Researcher: The target is PdxT, a pyridoxal 5'-phosphate synthase subunit from Exiguobacterium sibiricum: MVIGILGVQGAVREHQEMLHLLGVKTMIVKSSADLDGIDGLIFPGGESTTIRRLIDRYGLLDVLRRQADTLPMFGTCAGMILLASELTEGPSHLGAIPMTVRRNAFGRQIDSFETSLNVEGAGQDIEAVFIRAPFVEQVGEGVRVLAAIGIAAVVVETDLHLACSFHPELTSDRRLHDYFIQKIRRRTAVSV

The starting design is a 64-residue minibinder: GLDQFRNLFKGSDEQRVEKIKEAYPGMSLEEIIEKIKEEIENTDDKVEAFALLALLYVVEKLAQ

Folding the sequences together gives this model.
């Protein structure tokens, strides 16, 4: 199994280290050719507008949109924003998960916090680091909410994709990355 | 509490308004907005504040 990590900005090394501890090979994705032979793709945290500009500059938008139909994708923090079909402000990017995401507008009141979350299917008391985090305000068909804080959905999935509001890669808690790995493996086993 | 809102991720705007008003009986959406702002000012818990701010944004959108 090889998992790609979008290498245009953000916490790329942290995701690599997490996946290597789980025994998974990684590839840094910087061009369309780098998508060949990967079994899943991670969109790391960073600044979503900057990541989108780099995707556009490197000509990746159309190929990533097509890959979203068949390639499992996992977005963390800004990566969640990239995967959303709708944003409360501005145009969407990949539109891979039918959901409405709100970018962090909490600025003066809350910038960052840490908490423990029970994530359905992944485990109890998962360590969650929220840094200017987005949240899912509404979901469409085929989206399962795996964790929430009040009305804010913070971990969601489809059959193919996974997204979280926070940064699992900034902790030692490997369970969300493992959940994504098992998601890929279960789909491969069923299709055989 | 805020747990009563967990099923608001789905449904029409009308269904979401109904569930929000059930949590704040006898209040208009505008009154609910002011109440949530007050609750935010009264909490020291960042997780609770995150939940209330998310609710505030959703109610403000629905009140437009």
């Amino acid at each position: 199994m090889v998992i790609g990590i979008l290498g245009v900005q953000g916490a790329v090394r942290e995701h690599q280290e997490m996946l290597h501890l789980l025994g998974v090979k990684t590839m840094i994705v910087k061009s369309s050719a780098d998508l060949d032979g990967i079994d899943g793709l991670i969109f790391p945290g960073g600044e979503s507008t900057t990541i989108r500009r780099l995707i556009d500059r490197y000509g990746l938008l159309d190929v990533l949109r097509r890959q979203a139909d068949t390639l499992p994708m996992f977005g963390t923090c800004a990566g969640m924003i990239l995967l959303a079909s709708e944003l409360t402000e501005g145009p969407s990017h990949l539109g891979a998960i039918p959901m409405t995401v709100r970018r962090n507008a909490f600025g003066r009141q809350i910038d960052s916090f840490e908490t423990s979350l029970n994530v359905e299917g992944a485990g109890q008391d998962i360590e969650a680091v929220f840094i200017r985090a987005p949240f899912v305000e509404q979901v469409g068909e085929g989206v399962r909410v795996l964790a929430a804080i009040g009305i804010a959905a913070v971990v969601v999935e489809t059959d193919l994709h996974l997204a979280c509001s926070f940064h699992p890669e900034l902790t030692s808690d490997r369970r969300l990355h493992d959940y994504f790995i098992q998601k890929i493996r279960r789909r491969t086993a069923v299709s055989v | 509490g805020l747990d009563q809102f967990r099923n608001l991720f789905k449904g029409s705007d009308e269904q979401r308004v109904e569930k929000i008003k059930e949590a704040y009986p006898g209040m208009s959406l505008e009154e609910i907005i002011e109440k949530i702002k007050e609750e935010i000012e009264n909490t020291d818990d960042k997780v609770e504040a995150f939940a209330l701010l998310a609710l505030l944004y959703v109610v403000e959108k629905l009140a437009q």

How does it sit?

Modeller: Its third helix lies across a largely hydrophobic surface, with F50 among target F106, F113, F130 and F135. In the binder's opening loop, F9 pairs its backbone with target V139, while R16, in the first helix, hydrogen-bonds to target E137 and Q138. All structures and binding outcomes here are computed, not measured.

Researcher: The first round brings I40Q, A54W and Y57W. What happens?

Modeller: I40 has no steady contact, A54 touches target F135, and Y57 meets target R102, A105 and F106. Predicted affinity decreases sharply. W54 reaches additional residues, but W57 loses the tyrosine's hydrogen bond to the target A105 backbone. Two bulky rings may shift the helix. The starting design remains the parent, the best so far.

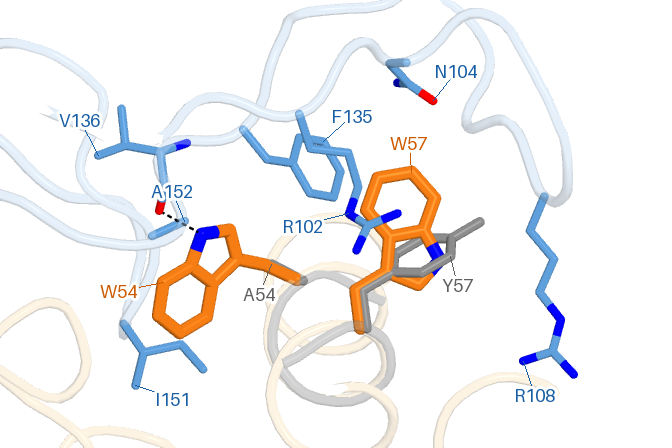
Y57W and A54W near target R102 and F135, with old side chains gray, new ones orange and target residues blue. Here and below, any dashes link polar atoms that lie close in one sampled model; only those that persist from model to model count as bonds in the text.

Researcher: What about R6I, F9Y and A51G?

Modeller: R6 has no steady partner, F9 lies against target V145, A148 and I151, and A51 meets target I149. This design is predicted to bind more tightly and becomes the parent. I6 reaches target G150, Y9 keeps the backbone pairing, and G51 only grazes target I149. Added loop contact or a closer helix fit could explain it.

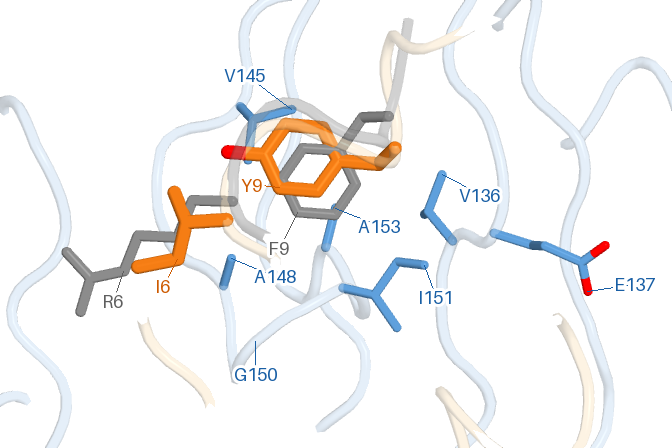
F9Y and R6I near target V145, A148, G150 and I151.

Researcher: And K46F, V47L and A49T, in the third helix?

Modeller: K46 hydrogen-bonds to the target S112 backbone, V47 touches target F113, T115 and I149, and A49 meets target I110. The changes are predicted to diminish binding and are dropped. The nonpolar contacts persist, but that hydrogen bond disappears, as does the one from R16 to target E137. The extra bulk apparently finds nothing new to fill.

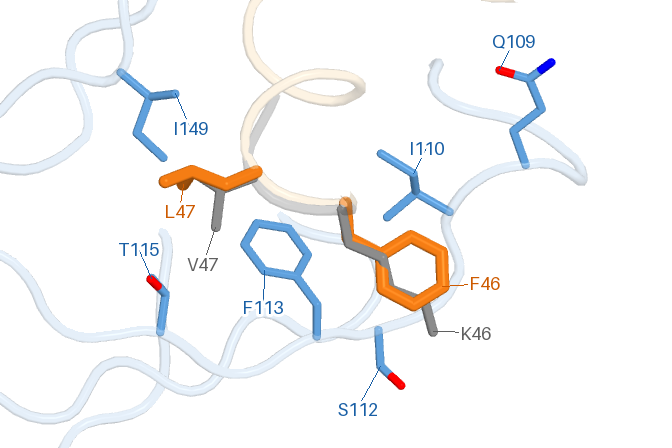
V47L and K46F near target S112, F113 and I149.

Researcher: How do Y9V, G11S and F50V fare?

Modeller: Y9 and G11 bond through their backbones to target V139 and Q138, and F50 occupies the target's phenylalanine cluster. Predicted affinity is about unchanged, so the parent stays. Both backbone bonds survive, while V50 touches target F106, F113 and I149 but misses F130 and F135. Neither aromatic ring seems indispensable in this combination.

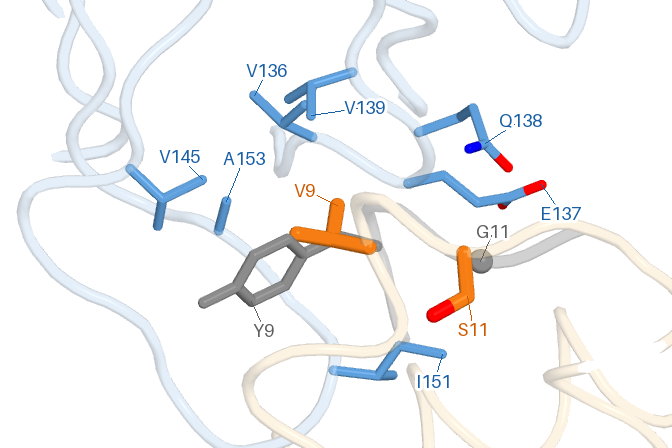
Y9V and G11S near target Q138 and V139.

Researcher: What comes of E18K, L53T and K61E?

Modeller: E18 has no steady contact, L53 touches target R108 and I110, and K61 forms a salt bridge with target E137. The set is predicted to stabilize the complex and is carried forward. T53 meets target F106, and E61 pairs with target R102 despite the nearby negative E137. The new pairing or the smaller residue at 53 may help.

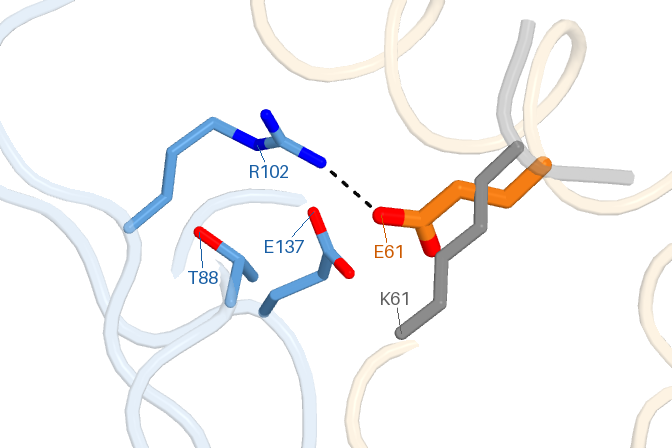
K61E near target T88, R102 and E137.

Researcher: What about Q4P, G11V and E30N?

Modeller: Of these, only G11 reaches the target, brushing its Q138. Predicted affinity increases slightly, giving a new parent. The changed positions gain no contacts, but L2 now meets target I149 and G150. Proline and valine restrict backbone motion, so they might help position the loop.

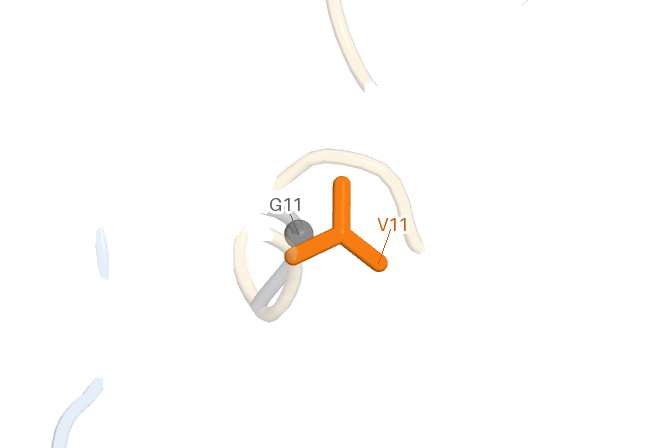
G11V, with no target residue close enough to draw.

Researcher: And K35R, E41K and A49S?

Modeller: K35 and E41, in the second helix, lack steady target contacts, while A49 touches target I110. Predicted binding stays about level, and the parent is kept. R35 and K41 find no partners, and S49 only skims target I110, suggesting that this contact matters little here.

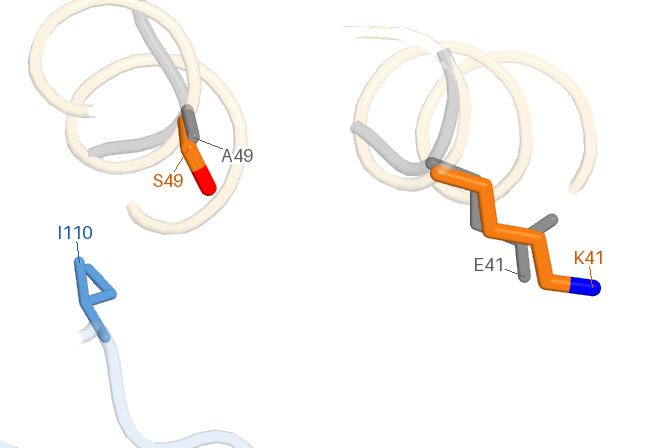
A49S and E41K, shown with target I110.

Researcher: What do K10S, K19R and K35R do?

Modeller: K10 lightly touches target Q138 and V139, and the other two have no steady contact. The variant is a much poorer predicted binder and is set aside. The replacements behave much like the originals, although L2 loses target I149 and G150, and Y9 loses target A148. The contacts don't explain so large a drop.

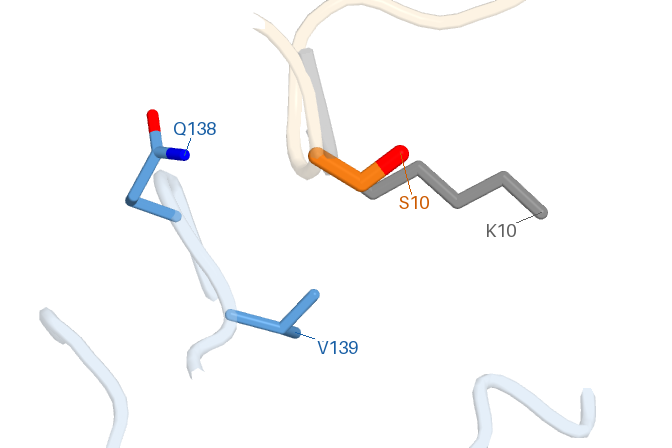
K10S near target Q138 and V139.

Researcher: How about Y9A, V11A and G51A?

Modeller: Y9 covers target V145, A148, I151 and A153, V11 brushes target Q138, and G51 grazes target I149 and I151. This design is predicted to bind more weakly, so the parent stands. A9 keeps its backbone bond to target V139 but leaves that hydrophobic patch, and A51 presses against target I149. Lost coverage or crowding under the helix may contribute.

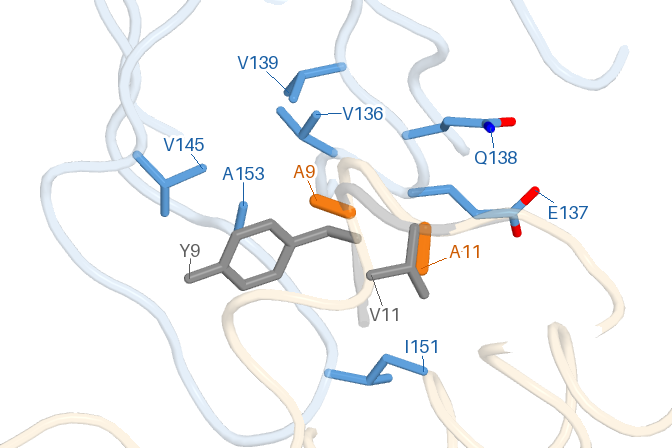
Y9A and V11A near target V139, V145 and I151.

Researcher: What happens when K10S is paired with A49S?

Modeller: K10 skims target Q138 and V139 from the loop, and A49 rests against target I110. Predicted affinity decreases steeply, and the pair is dropped. S10 still brushes target V139 and S49 keeps target I110, but L2 loses its contacts and F5 leaves target I151. The loop seems to shift, though the local contacts don't show why.

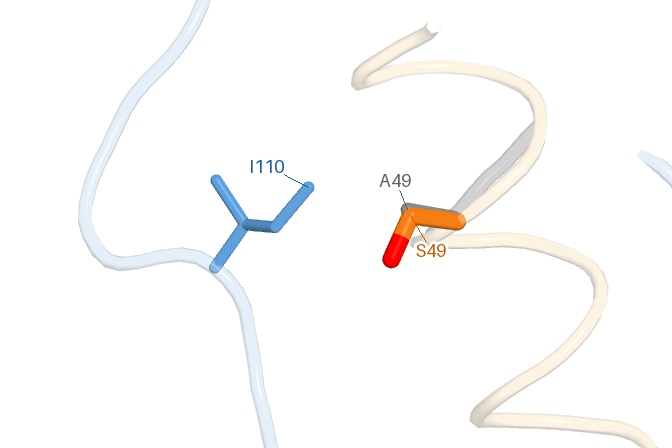
A49S beside target I110.

Researcher: What follows from L2N, Y9L and R16K?

Modeller: L2 touches target I149 and G150, Y9 covers its patch, and R16 bonds to target Q138 and the E137 backbone. The set is predicted to destabilize the complex greatly and is discarded. N2 has no steady contact, L9 keeps its backbone bonds, and K16 holds only target Q138. Lysine may be unable to replace arginine's branched hydrogen-bonding group, though that effect isn't isolated.

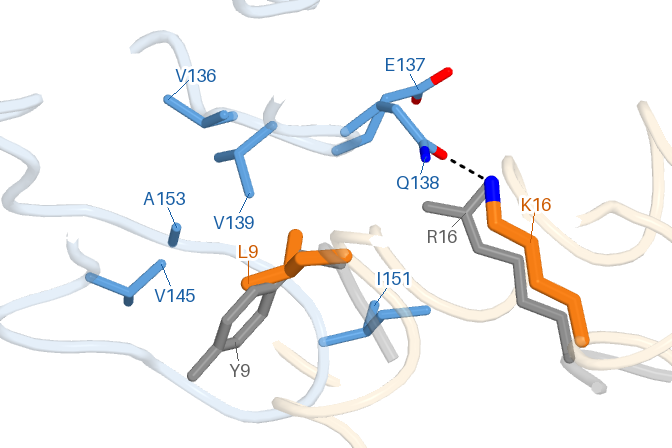
Y9L and R16K near target E137, Q138, V139 and V145.

Researcher: And K46F with G51V?

Modeller: In this parent, K46 lies against target I110 and F113, while G51 grazes target I149 and I151. The variant is predicted to bind far more weakly, leaving the parent in place. F46 retains only target F113, V51 meets target I149 and G150, and L2 and F5 lose contacts. A branched side chain at 51 may displace the binder's loop, although F46 could also contribute.

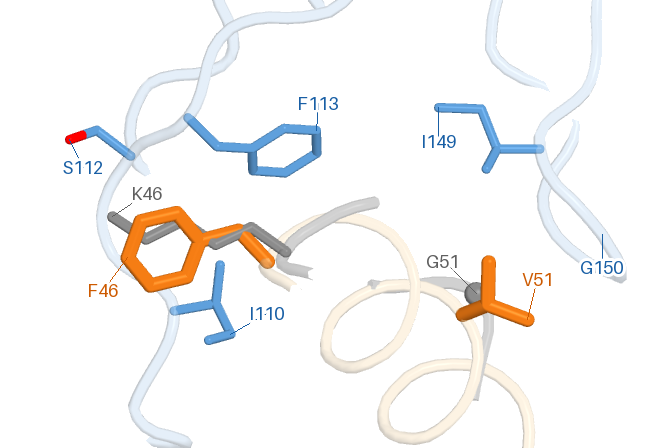
K46F and G51V near target I110, F113, I149 and G150.

Researcher: How do R16H, V58L and E61Q turn out?

Modeller: R16 bonds to target E137 and Q138, V58 touches target E137 and I151, and E61 pairs with target R102. Together the changes are predicted to diminish binding greatly, so none is kept. H16 only brushes target Q138, L58 keeps just target I151, and Q61 has no salt bridge. Y9 also loses both backbone bonds. Histidine may be too short to maintain the polar network beside the loop.

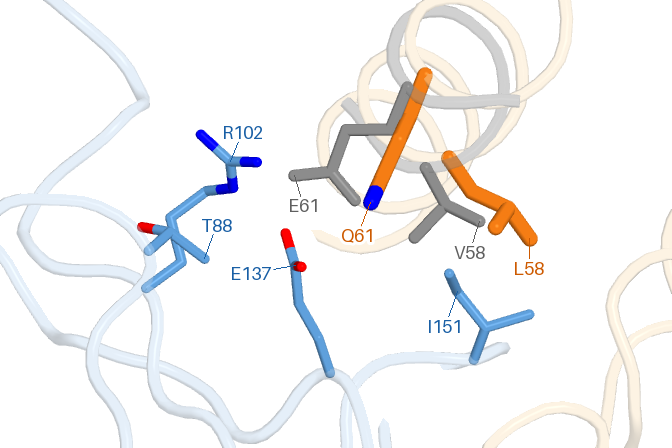
V58L and E61Q near target R102, E137 and I151.

Researcher: What about N7G and K10S, both in the loop?

Modeller: N7 has no steady partner, and K10 lightly touches target Q138 and V139. This pair is predicted to boost binding slightly and gives the new parent. G7 grazes target G150, S10 keeps the same light touches, and L2 loses its contacts, so those appear dispensable. Since K10S also appears in two much poorer predicted binders, its effect probably depends on the accompanying changes. Glycine might let the loop settle more easily.

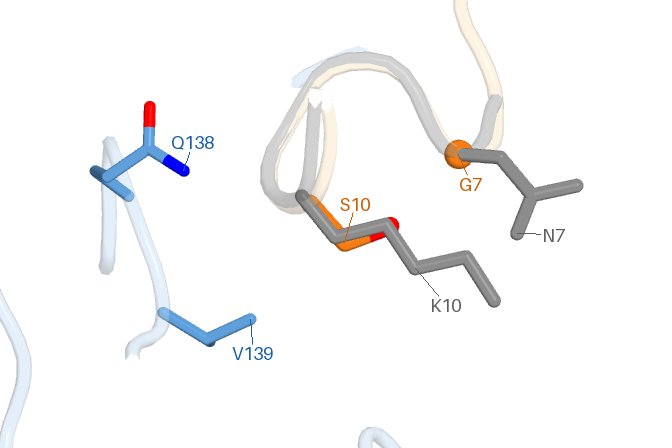
K10S and N7G, shown with target Q138 and V139.

Researcher: What comes of S10L, G51F and Y57K?

Modeller: S10 skims target Q138 and V139, G51 grazes target I149 and I151, and Y57 lies on target R102 and A105, bonding to the latter's backbone. The result is a far poorer predicted binder, and the parent stays. L10 meets target V139, F51 meets target I149, and K57 retains only target R102. Meanwhile, I6 and V47 lose contacts. The ring at 51 may wedge the helix away, and lysine brings a positive charge near the target's arginine.

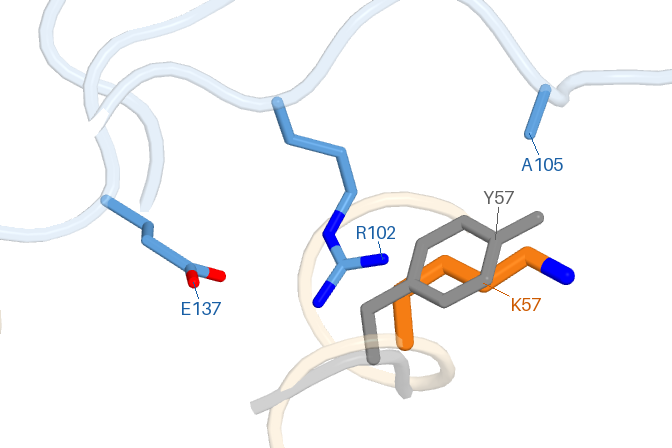
Y57K near target R102, A105 and E137.

Researcher: And I6E, T53F and E61K?

Modeller: I6 touches target G150, T53 meets target F106 and I110, and E61 pairs with target R102. Predicted affinity decreases, so the set is dropped. E6 only skims target G150, F53 adds target Q109, and K61 switches the salt bridge back to target E137. This fits a preference for a smaller residue at 53 or for the R102 pairing, but the lost nonpolar contact at 6 could matter too.

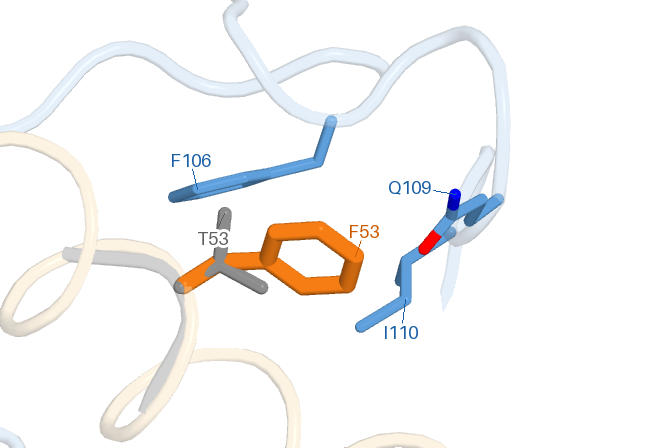
T53F near target F106, Q109 and I110.

Researcher: What do V11H, F50W and E61Q do?

Modeller: V11 brushes target Q138, F50 fills the phenylalanine cluster, and E61 has its salt bridge to target R102. Predicted binding is essentially the same, and the parent is retained. H11 bonds through its backbone to target Q138, W50 keeps the cluster and adds target A152, and Q61 has no steady contact. The pocket apparently accepts a larger ring. The salt bridge may be minor, or its loss may be offset.

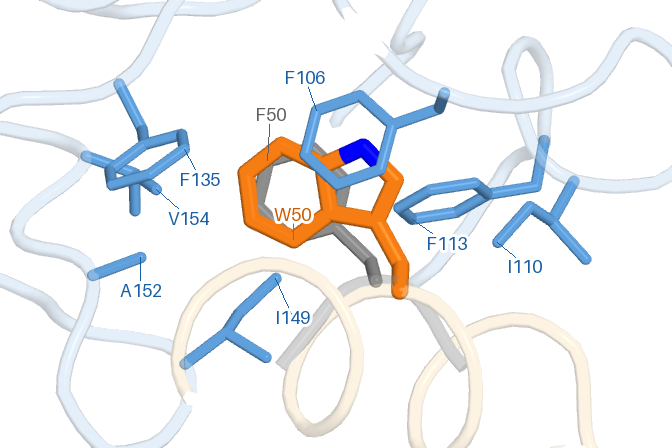
F50W among target F106, F113, F135, I149 and A152.

Researcher: Which design is best overall?

Modeller: The parent from the N7G and K10S round is predicted to bind far more tightly than the start, with a confidently modelled interface. It carries Q4P, R6I, N7G, F9Y, K10S, G11V, E18K, E30N, A51G, L53T and K61E.

Its sequence is: GLDPFIGLYSVSDEQRVKKIKEAYPGMSLNEIIEKIKEEIENTDDKVEAFGLTALLYVVEELAQ

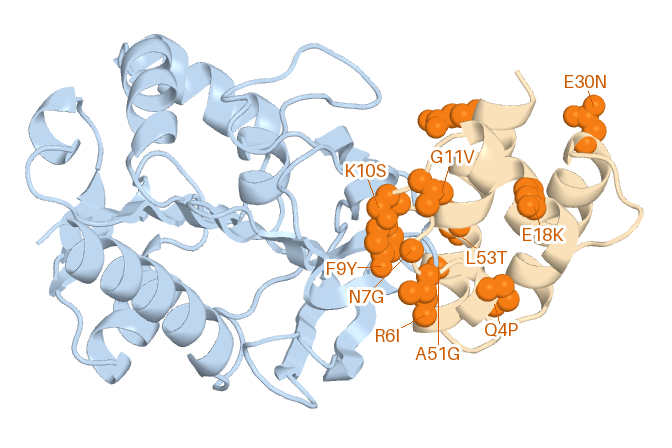
The whole final complex, with the target pale blue, the binder pale orange and side chains that differ from the start as orange spheres.

Researcher: What does this target want from a binder?

Modeller: The predictions favor a largely nonpolar helix face, with V47, F50, A54, L55 and V58 covering the target's phenylalanine cluster and its I149 and I151. Binder position 50 accepts hydrophobic side chains of several sizes, while 51 does best as glycine and 53 as the modest threonine. Y57 supplies a ring and a hydrogen bond, and E61 offers a charge partner for target R102, though that pairing isn't essential.

Beside the helix, they favor a loop with a nonpolar residue at 6 and a side chain larger than alanine at 9, its backbone paired with target V139. Arginine at 16 bonds to target E137 and Q138 alongside it. Designs with bulk at 51, phenylalanine at 46, tryptophan at 54, or replacements for R16 or Y57 are all poorer predicted binders. Because the changes come in groups, these preferences are inferred from combinations.